What a nanobody needs at the W50 face of a TusA-family protein

The target has only one tryptophan, and it sits right in the site this nanobody is modelled to cover. A tryptophan offers a broad, flat, greasy surface. Around it lie two lysines, an aspartate, an asparagine, and a patch of methionine, alanine and proline, so a binder here has to satisfy both charge and grease. The target is a sulfurtransferase TusA family protein, a family known for handling sulfur through a conserved cysteine.

Target sequence: MEIKMTLDCKGLSCPMPMMKVAKAMKELNVGEVLEMFGTDPGTKTDLPNWCEKTGNQLIECTDLEGGITKMLIQKA

Starting nanobody: EVKLVESGGGLVQPGGSLRLSCAASGSIDSFFLMGWYRQTPGKQRDLVADIYISGRTNYGDSVKGRFTISRDNTKNTVYLQMNSLKPEDTAVYYCYGRDPDFDAYWGQGTQVTVSS

Modelled complex:
């Protein structure tokens, strides 16, 4: 699975990570993957719900060191 | 065309309660995030509360424990129950919403005045 775009949302709080994801996803084609790194715990709730609302696929949510979460979202 | 229409503002005595409503009209899918900001003259708009489509909420520090936000996703409507009102809560209260693209929509504002 090849990553088309990576967003750095570390240190950003709600709603900023979701705003950046929504904007970036407009630039992706169907099947392409967005990678996002963040530290806001609210995003771990918001992003899956956003995917459900928009039809995009949450492929991965992985907790890394330092309170960082990596998320992969595939454009539908 | 999407419009946000506030209602429920007015004059109330300290310690009183008000309930604000904001309904979206027009052709739009559900807002992902809805909420309220308030503004006093000469100051920036401050977050009062917001609520995501999932029900997740955020409150400004000065209103925690006194205000409760809720929403009806089937009507694109957000409510703000304001209890234990203080003179410091006097402001224009603006409804806002963000669609799934996070484009912002704002209401015209409704005046809340807390005074004896």
């Amino acid at each position: 699975m090849e990553i088309k775009m990576t967003l750095d949302c570390k240190g950003l709080s709600c709603p900023m990570p979701m705003m950046k994801v929504a904007k970036a996803m407009k630039e992706l084609n169907v099947g392409e993957v967005l990678e996002m790194f963040g530290t806001d715990p609210g995003t771990k709730t918001d992003l899956p719900n956003w995917c459900e609302k928009t039809g995009n696929q949450l492929i991965e949510c992985t907790d890394l060191e330092g309170g960082i979460t990596k998320m992969l979202i595939q454009k539908a | 065309e999407v419009k946000l229409v506030e209602s429920g503002g007015g004059l109330v005595q300290p310690g009183g309660s008000l309930r604000l409503s904001c309904a979206a009209s027009g052709s739009i899918d559900s807002f992902f995030l809805m909420g309220w900001y308030r503004q006093t003259p000469g100051k920036q708009r401050d977050l009062v509360a917001d609520i995501y489509i999932s029900g997740r909420t955020n409150y400004g520090d000065s209103v925690k424990g006194r205000f409760t936000i809720s929403r009806d996703n089937t009507k694109n409507t957000v409510y703000l129950q304001m209890n234990s009102l203080k003179p410091e809560d006097t402001a224009v209260y603006y409804c806002y919403g963000r669609d799934p693209d996070f484009d912002a929509y704002w209401g015209q504002g409704t005046q809340v005045t807390v005074s004896s």

Nanobody residues are numbered straight along the chain shown, not by an antibody scheme. Nothing here was tested at the bench: the structures are computed, and so is every effect on binding.

In the starting model, binder F32 and L33 (CDR1) cover target N49, W50 and P15. In CDR2, binder Y52 lies on target D46, S54 hydrogen-bonds to N49, and R56 touches G42 and T45 while forming a salt bridge with D46. In CDR3, the backbone of binder P100 hydrogen-bonds to target W50 and its side chain rests on K53, D101 meets K26, and F102 covers M18, M19 and A22. This design is the first reference. Each variant is compared with the reference of the moment and replaces it only if predicted to bind better.

Does F32D/I53V improve binding, or is it a liability? It's a liability, and a large one by prediction, so the reference stays. Binder F32, in CDR1, rests on target N49 and W50; I53, in CDR2, only grazes target K53. The variant gives no dependable placement for either new side chain. A likely reason is that aspartate swaps an aromatic ring for a small charged group beside a tryptophan, but the two mutations came together and their shares can't be separated.

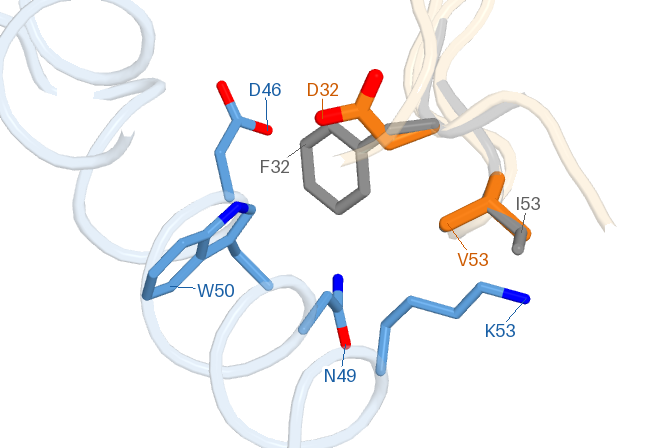
Close-up of F32D/I53V laid onto the earlier design's pose, with the old side chains gray, the new ones orange, and target residues D46, N49, W50 and K53 blue. Throughout, dashed lines are the polar contacts of just the one model drawn; the description keeps to bonds found in a majority of the models.

Does the Y52L variant gain or lose affinity for the target compared with the reference? It is predicted to lose affinity, and the reference is kept. Binder Y52, in CDR2, lies against target D46. Leucine leaves D46 and touches target C14 instead. Neighbors adjust: binder S54 now hydrogen-bonds to D46, and R56 trades T45 for C14. Those new contacts don't make up the difference, perhaps because leucine has neither the broad ring nor the polar hydroxyl of tyrosine.

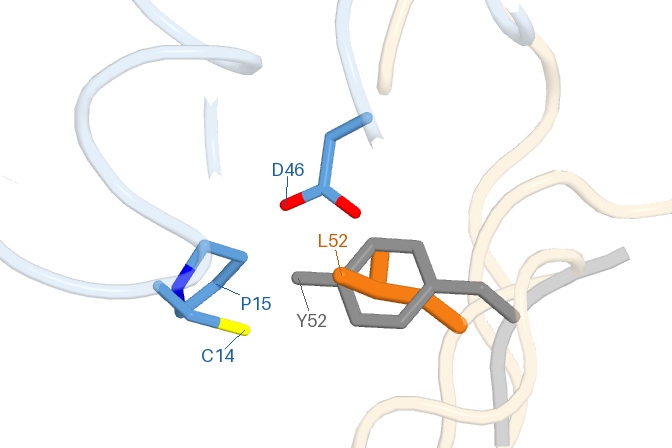
Close-up of Y52L with target residues C14, P15 and D46.

Is the S54T variant worse at binding than the reference? Yes, it is predicted to be worse, and it is set aside. Binder S54, in CDR2, makes a hydrogen bond to target N49. Threonine also has a hydroxyl, but it carries an extra methyl group, and in the model it merely sits against N49 without the hydrogen bond. Binder R56 shifts too, from target T45 toward C14. The added bulk may be what costs the polar contact.

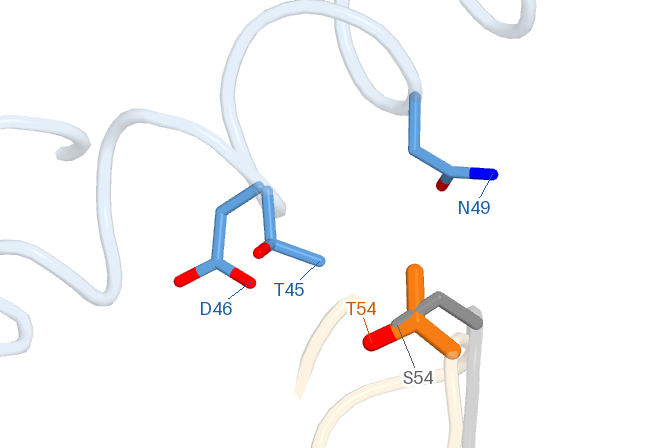
Close-up of S54T with target residues T45, D46 and N49.

Is the effect of R56K on affinity positive, negative, or null? Negative, and strongly so in the prediction; the reference doesn't change. Binder R56, in CDR2, spans target G42 and T45 and forms a salt bridge with D46. Lysine keeps the positive charge, yet the model can't settle where it goes, so there are no new contacts to compare. Charge alone evidently isn't the whole story. Arginine's end is flat and can hydrogen-bond along its edges, which lysine's cannot match, and that may matter here.

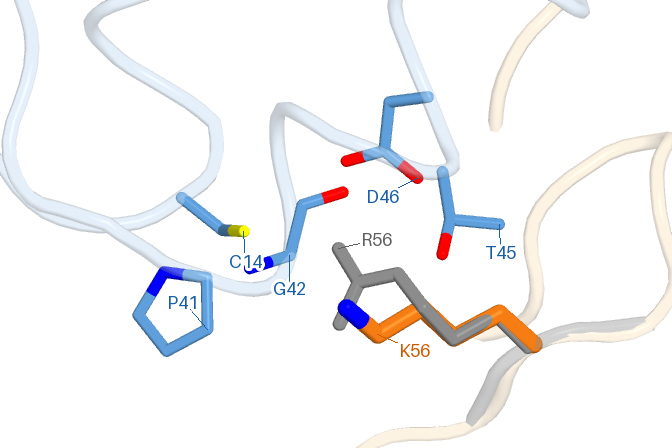
Close-up of R56K laid onto the earlier design's pose, with target residues C14, P41, G42, T45 and D46.

Does the R98L variant bind the target more tightly than the reference does? No, less tightly, according to the model, so R98 remains. This binder residue is in CDR3 and only brushes target M19. Leucine might seem a natural partner for a methionine, but its position is not reliably modelled. The contacts don't explain the loss, and it is better left unexplained.

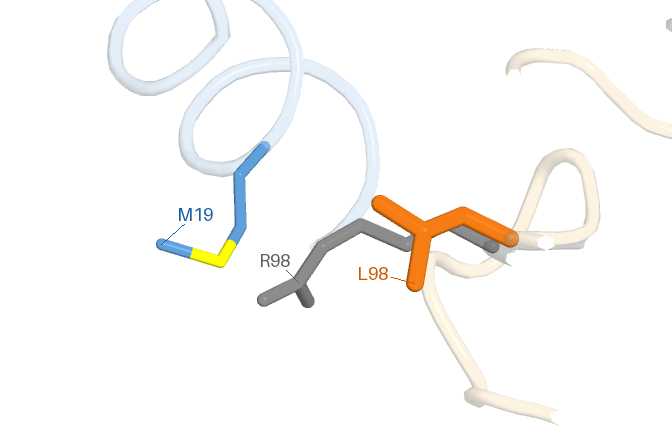
Close-up of R98L with target residue M19.

Is S30T/R56S/D103F, if you don't mind the question, bad news for the binding of the binder? Yes, it's bad news: the predicted loss is large, and the reference holds. Binder S30 (CDR1) and D103 (CDR3) have only marginal contact with target K53 and K26. R56 is the one with substantial contacts, including the salt bridge to target D46. Serine is short and uncharged, so it can't replace that bridge, which may account for part of the damage. With three mutations made at once and none confidently placed, the blame can't be divided.

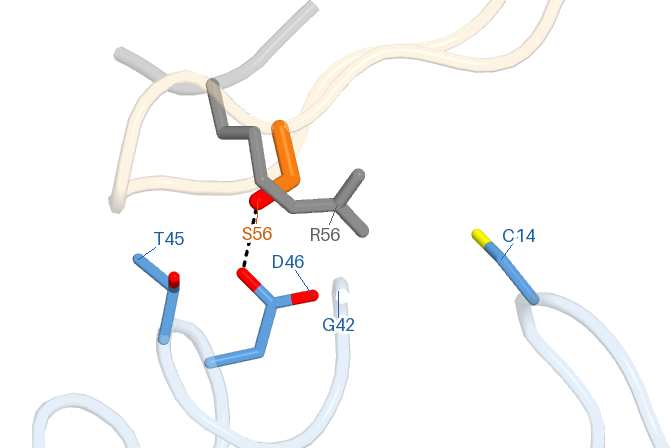
Close-up of the R56S mutation with target residues C14, G42, T45 and D46.

Does D101M improve binding, or is it a liability? It's a liability by prediction, and the reference stays. Binder D101, in CDR3, sits against target K26, and methionine still touches that same lysine. The contact survives while its character changes: a negative side chain facing a positive one becomes a neutral, greasy one. Losing that favorable pairing of charges is the likely reason.

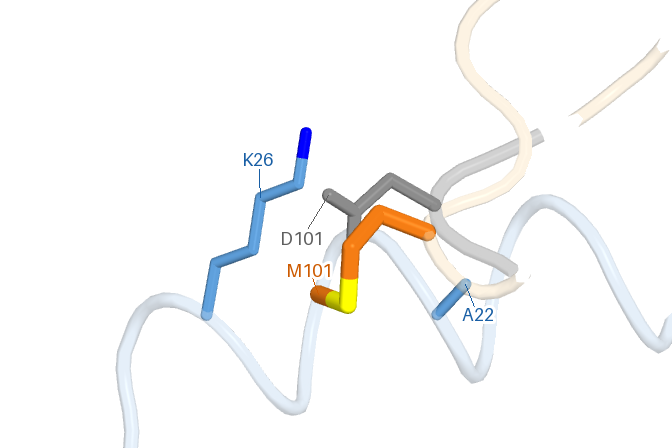
Close-up of D101M with target residues A22 and K26.

Does the N58E/P100F variant gain or lose affinity for the target compared with the reference? It is predicted to gain affinity, and it becomes the new reference. Binder position 58, in CDR2, has no steady target contact before or after. At position 100, in CDR3, the backbone hydrogen bond to target W50 is kept, while the side chain, which had touched only K53, now covers W50, K53 and T54. Nearby, binder F32 gives up N49 and reaches M18, and both Y52 and F102 reach P15. An aromatic ring beside a tryptophan is a sensible match, though the pair was not split, so N58E may contribute too.

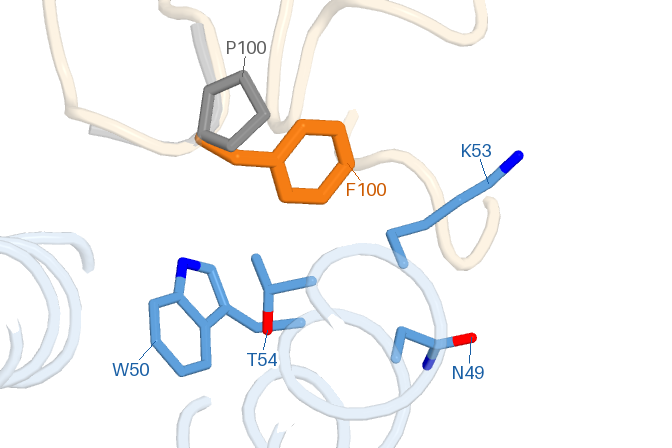
Close-up of the P100F mutation with target residues N49, W50, K53 and T54.

Is the R56H variant worse at binding than the reference? No, they're comparable in the prediction, and the reference is left as it is. In this reference, binder R56 touches target C14, G42 and T45 and holds its salt bridge with D46. Histidine keeps G42 and replaces the salt bridge with a hydrogen bond to D46. It reaches fewer residues, but it is flat and polar like the end of arginine, which may be why so little is lost.

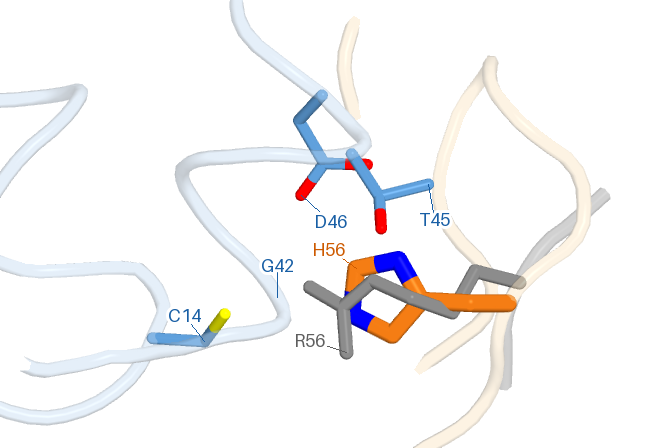
Close-up of R56H with target residues C14, G42, T45 and D46.

Is the effect of I53S on affinity positive, negative, or null? Positive, the model says, and the variant becomes the reference. Binder I53, in CDR2, had been resting its greasy side chain on target K53, a charged residue. Serine drops that contact and hydrogen-bonds to target N49, while neighboring binder S54 also comes to rest on N49. A small polar side chain plausibly suits an asparagine better than isoleucine suits a lysine.

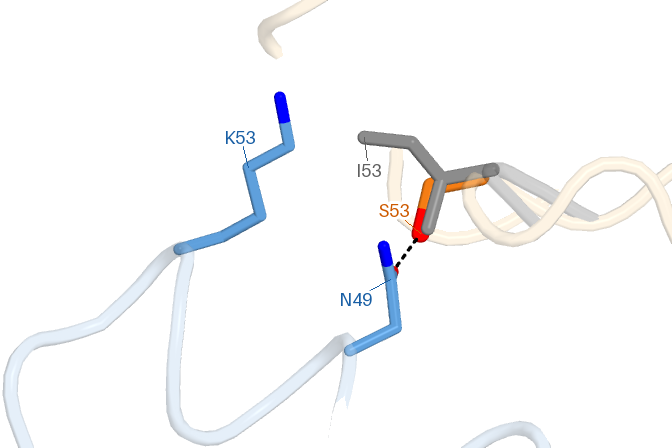
Close-up of I53S with target residues N49 and K53.

Does the Y52R/R56Y variant bind the target more tightly than the reference does? No, far less tightly, by prediction, so it is not carried forward. The two CDR2 mutations in effect swap tyrosine and arginine. Binder R52 now forms the salt bridge with target D46 and touches C14, but the contact with P15 is gone. Binder Y56 keeps only G42, and F32 loses W50. So a salt bridge to D46 is not enough by itself; where it comes from, and what is given up for it, seem to matter. Which mutation does more harm isn't known.

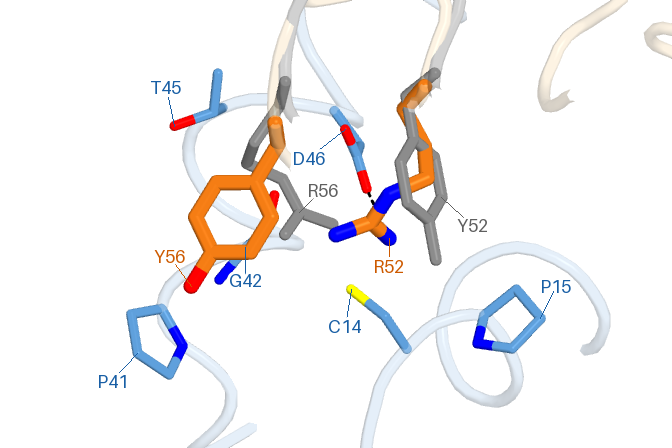
Close-up of Y52R/R56Y with target residues C14, P15, P41, G42, T45 and D46.

May one ask whether R56H/T57L/F102M is bad news for the binding of the binder? No, it's good news: binding is predicted to improve, and this variant is the new reference. In CDR2, binder H56 touches target C14, G42 and D46 and hydrogen-bonds to D46, in place of arginine's salt bridge. L57, like T57 before it, has no steady target contact. In CDR3, M102 stays on M18, M19 and A22 but lets go of P15. Around them, binder Y52 and E58 reach C14, and S54 reaches T45. A flexible, greasy methionine fits a methionine-rich patch, but the gain belongs to the set. R56H alone looked neutral earlier, in a slightly different design.

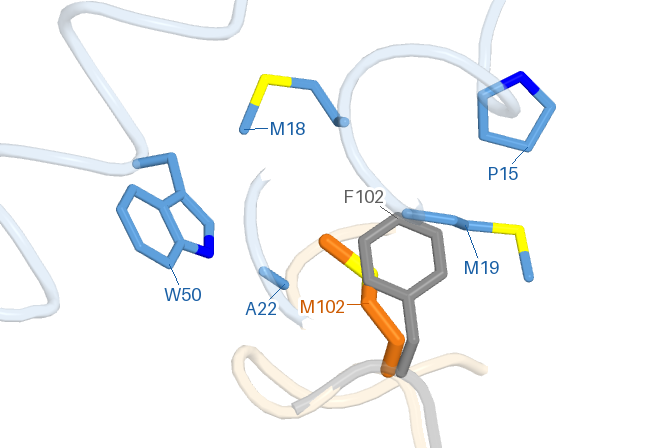
Close-up of the F102M mutation with target residues P15, M18, M19, A22 and W50.

Does L33D/Y52G improve binding, or is it a liability? It's a severe liability in the prediction, and the reference stands. Binder L33, in CDR1, rests on target P15; aspartate hardly reaches it. Binder Y52 had covered C14, P15 and D46, and glycine, with no side chain to offer, holds none of them steadily. Binder H56 also loses G42, and F100 loses T54. Removing two greasy surfaces at once probably strips the cover from P15, but the cost of each mutation can't be told apart.

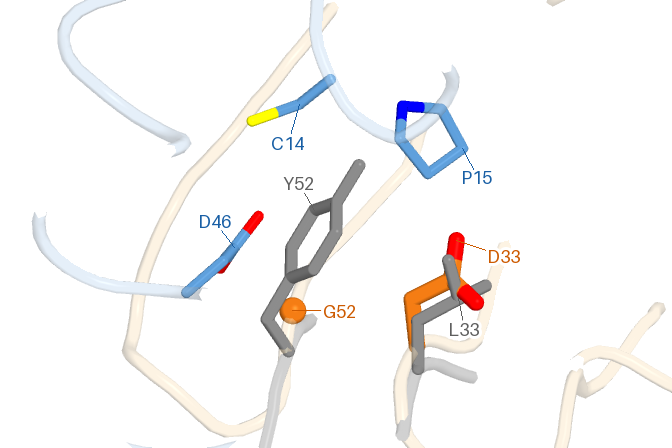
Close-up of L33D/Y52G with target residues C14, P15 and D46.

Does the S53I variant gain or lose affinity for the target compared with the reference? It is predicted to lose affinity, and serine stays. This mutation puts the original CDR2 residue back into the improved design. Binder I53 still touches target N49 but can't hydrogen-bond to it through its side chain. Binder S54 also loses N49, and the backbone of D101 loses its hydrogen bond to K26. The result agrees with the earlier gain from I53S: a polar side chain seems to suit N49 better.

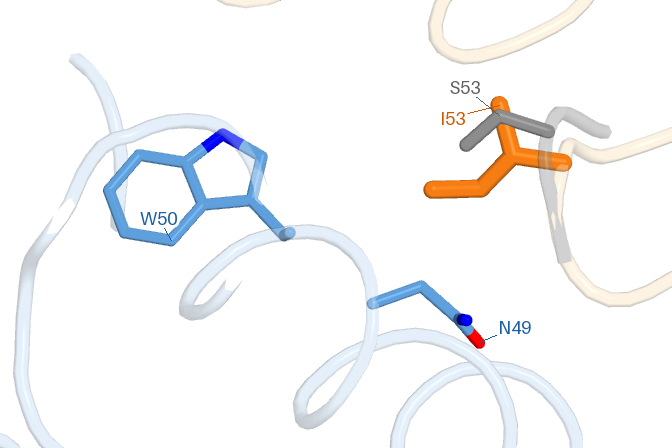
Close-up of S53I with target residues N49 and W50.

Is the F100I variant worse at binding than the reference? Yes, much worse in the prediction, and F100 is kept. The surprise is that binder I100, in CDR3, makes the same listed contacts: the backbone hydrogen bond to target W50, and side-chain contact with W50, K53 and T54. What differs is the kind of side chain, since isoleucine has no aromatic ring to set against the tryptophan. Contacts elsewhere thin out as well: binder L33 loses P15, Y52 loses C14, and S54 loses T45.

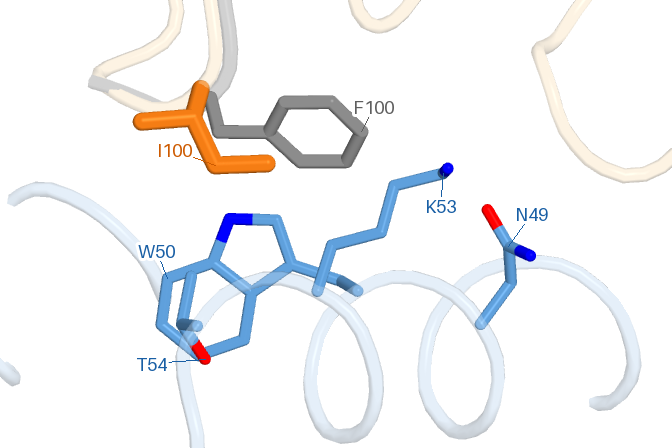
Close-up of F100I with target residues N49, W50, K53 and T54.

Is the effect of Y52N on affinity positive, negative, or null? Negative, with a large predicted loss, so the reference is unchanged. Binder N52, in CDR2, hydrogen-bonds to target D46 but no longer covers C14 or P15. Binder F32 loses W50, and the hydrogen bond to N49 passes from S53 to S54. Asparagine can satisfy the aspartate, but it is too small and polar to replace tyrosine's ring, which is the likely problem.

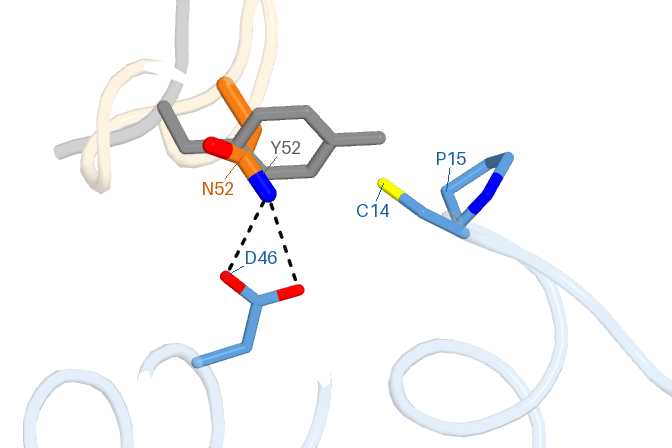
Close-up of Y52N with target residues C14, P15 and D46.

The best design overall is therefore the R56H/T57L/F102M variant, which also carries N58E, P100F and I53S. It is predicted to bind far better than the starting nanobody.

Final nanobody: EVKLVESGGGLVQPGGSLRLSCAASGSIDSFFLMGWYRQTPGKQRDLVADIYSSGHLEYGDSVKGRFTISRDNTKNTVYLQMNSLKPEDTAVYYCYGRDFDMDAYWGQGTQVTVSS

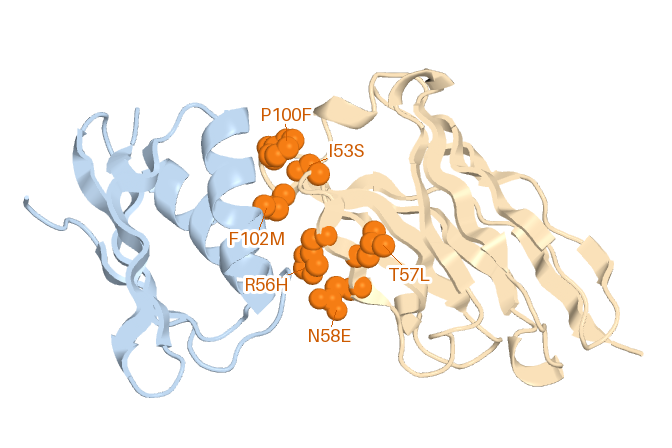
The whole final complex, with the target pale blue, the binder pale orange, and the side chains that differ from the start shown as orange spheres.

What, then, do the predictions favor against this target? Beside target W50, they favor an aromatic side chain at binder position 100: phenylalanine came in with a gain, though alongside N58E, and isoleucine in its place was costly. At position 52, keep tyrosine, whose ring spans C14, P15 and D46; leucine and asparagine each lost ground alone, and arginine and glycine did so in company. At position 56, facing D46, arginine or histidine serves, while lysine does not; serine and tyrosine also appeared in losing combinations. Near N49, small polar residues do best: serine over isoleucine at 53, and serine over threonine at 54. Opposite K26, keep the negative charge of D101.

Other advice is less certain. Greasy residues at 32 and 33 look right for W50 and P15, but their aspartate replacements were only tried with other mutations. Methionine at 102 suits the M18, M19 and A22 patch, yet its own share of the gain is unknown, as are those of L57 and E58. R98 is best left alone, though the contacts don't say why. Above all, avoid judging a mutation by whether it still touches the same residues: the predictions penalize a contact of the wrong chemistry as well as a missing one.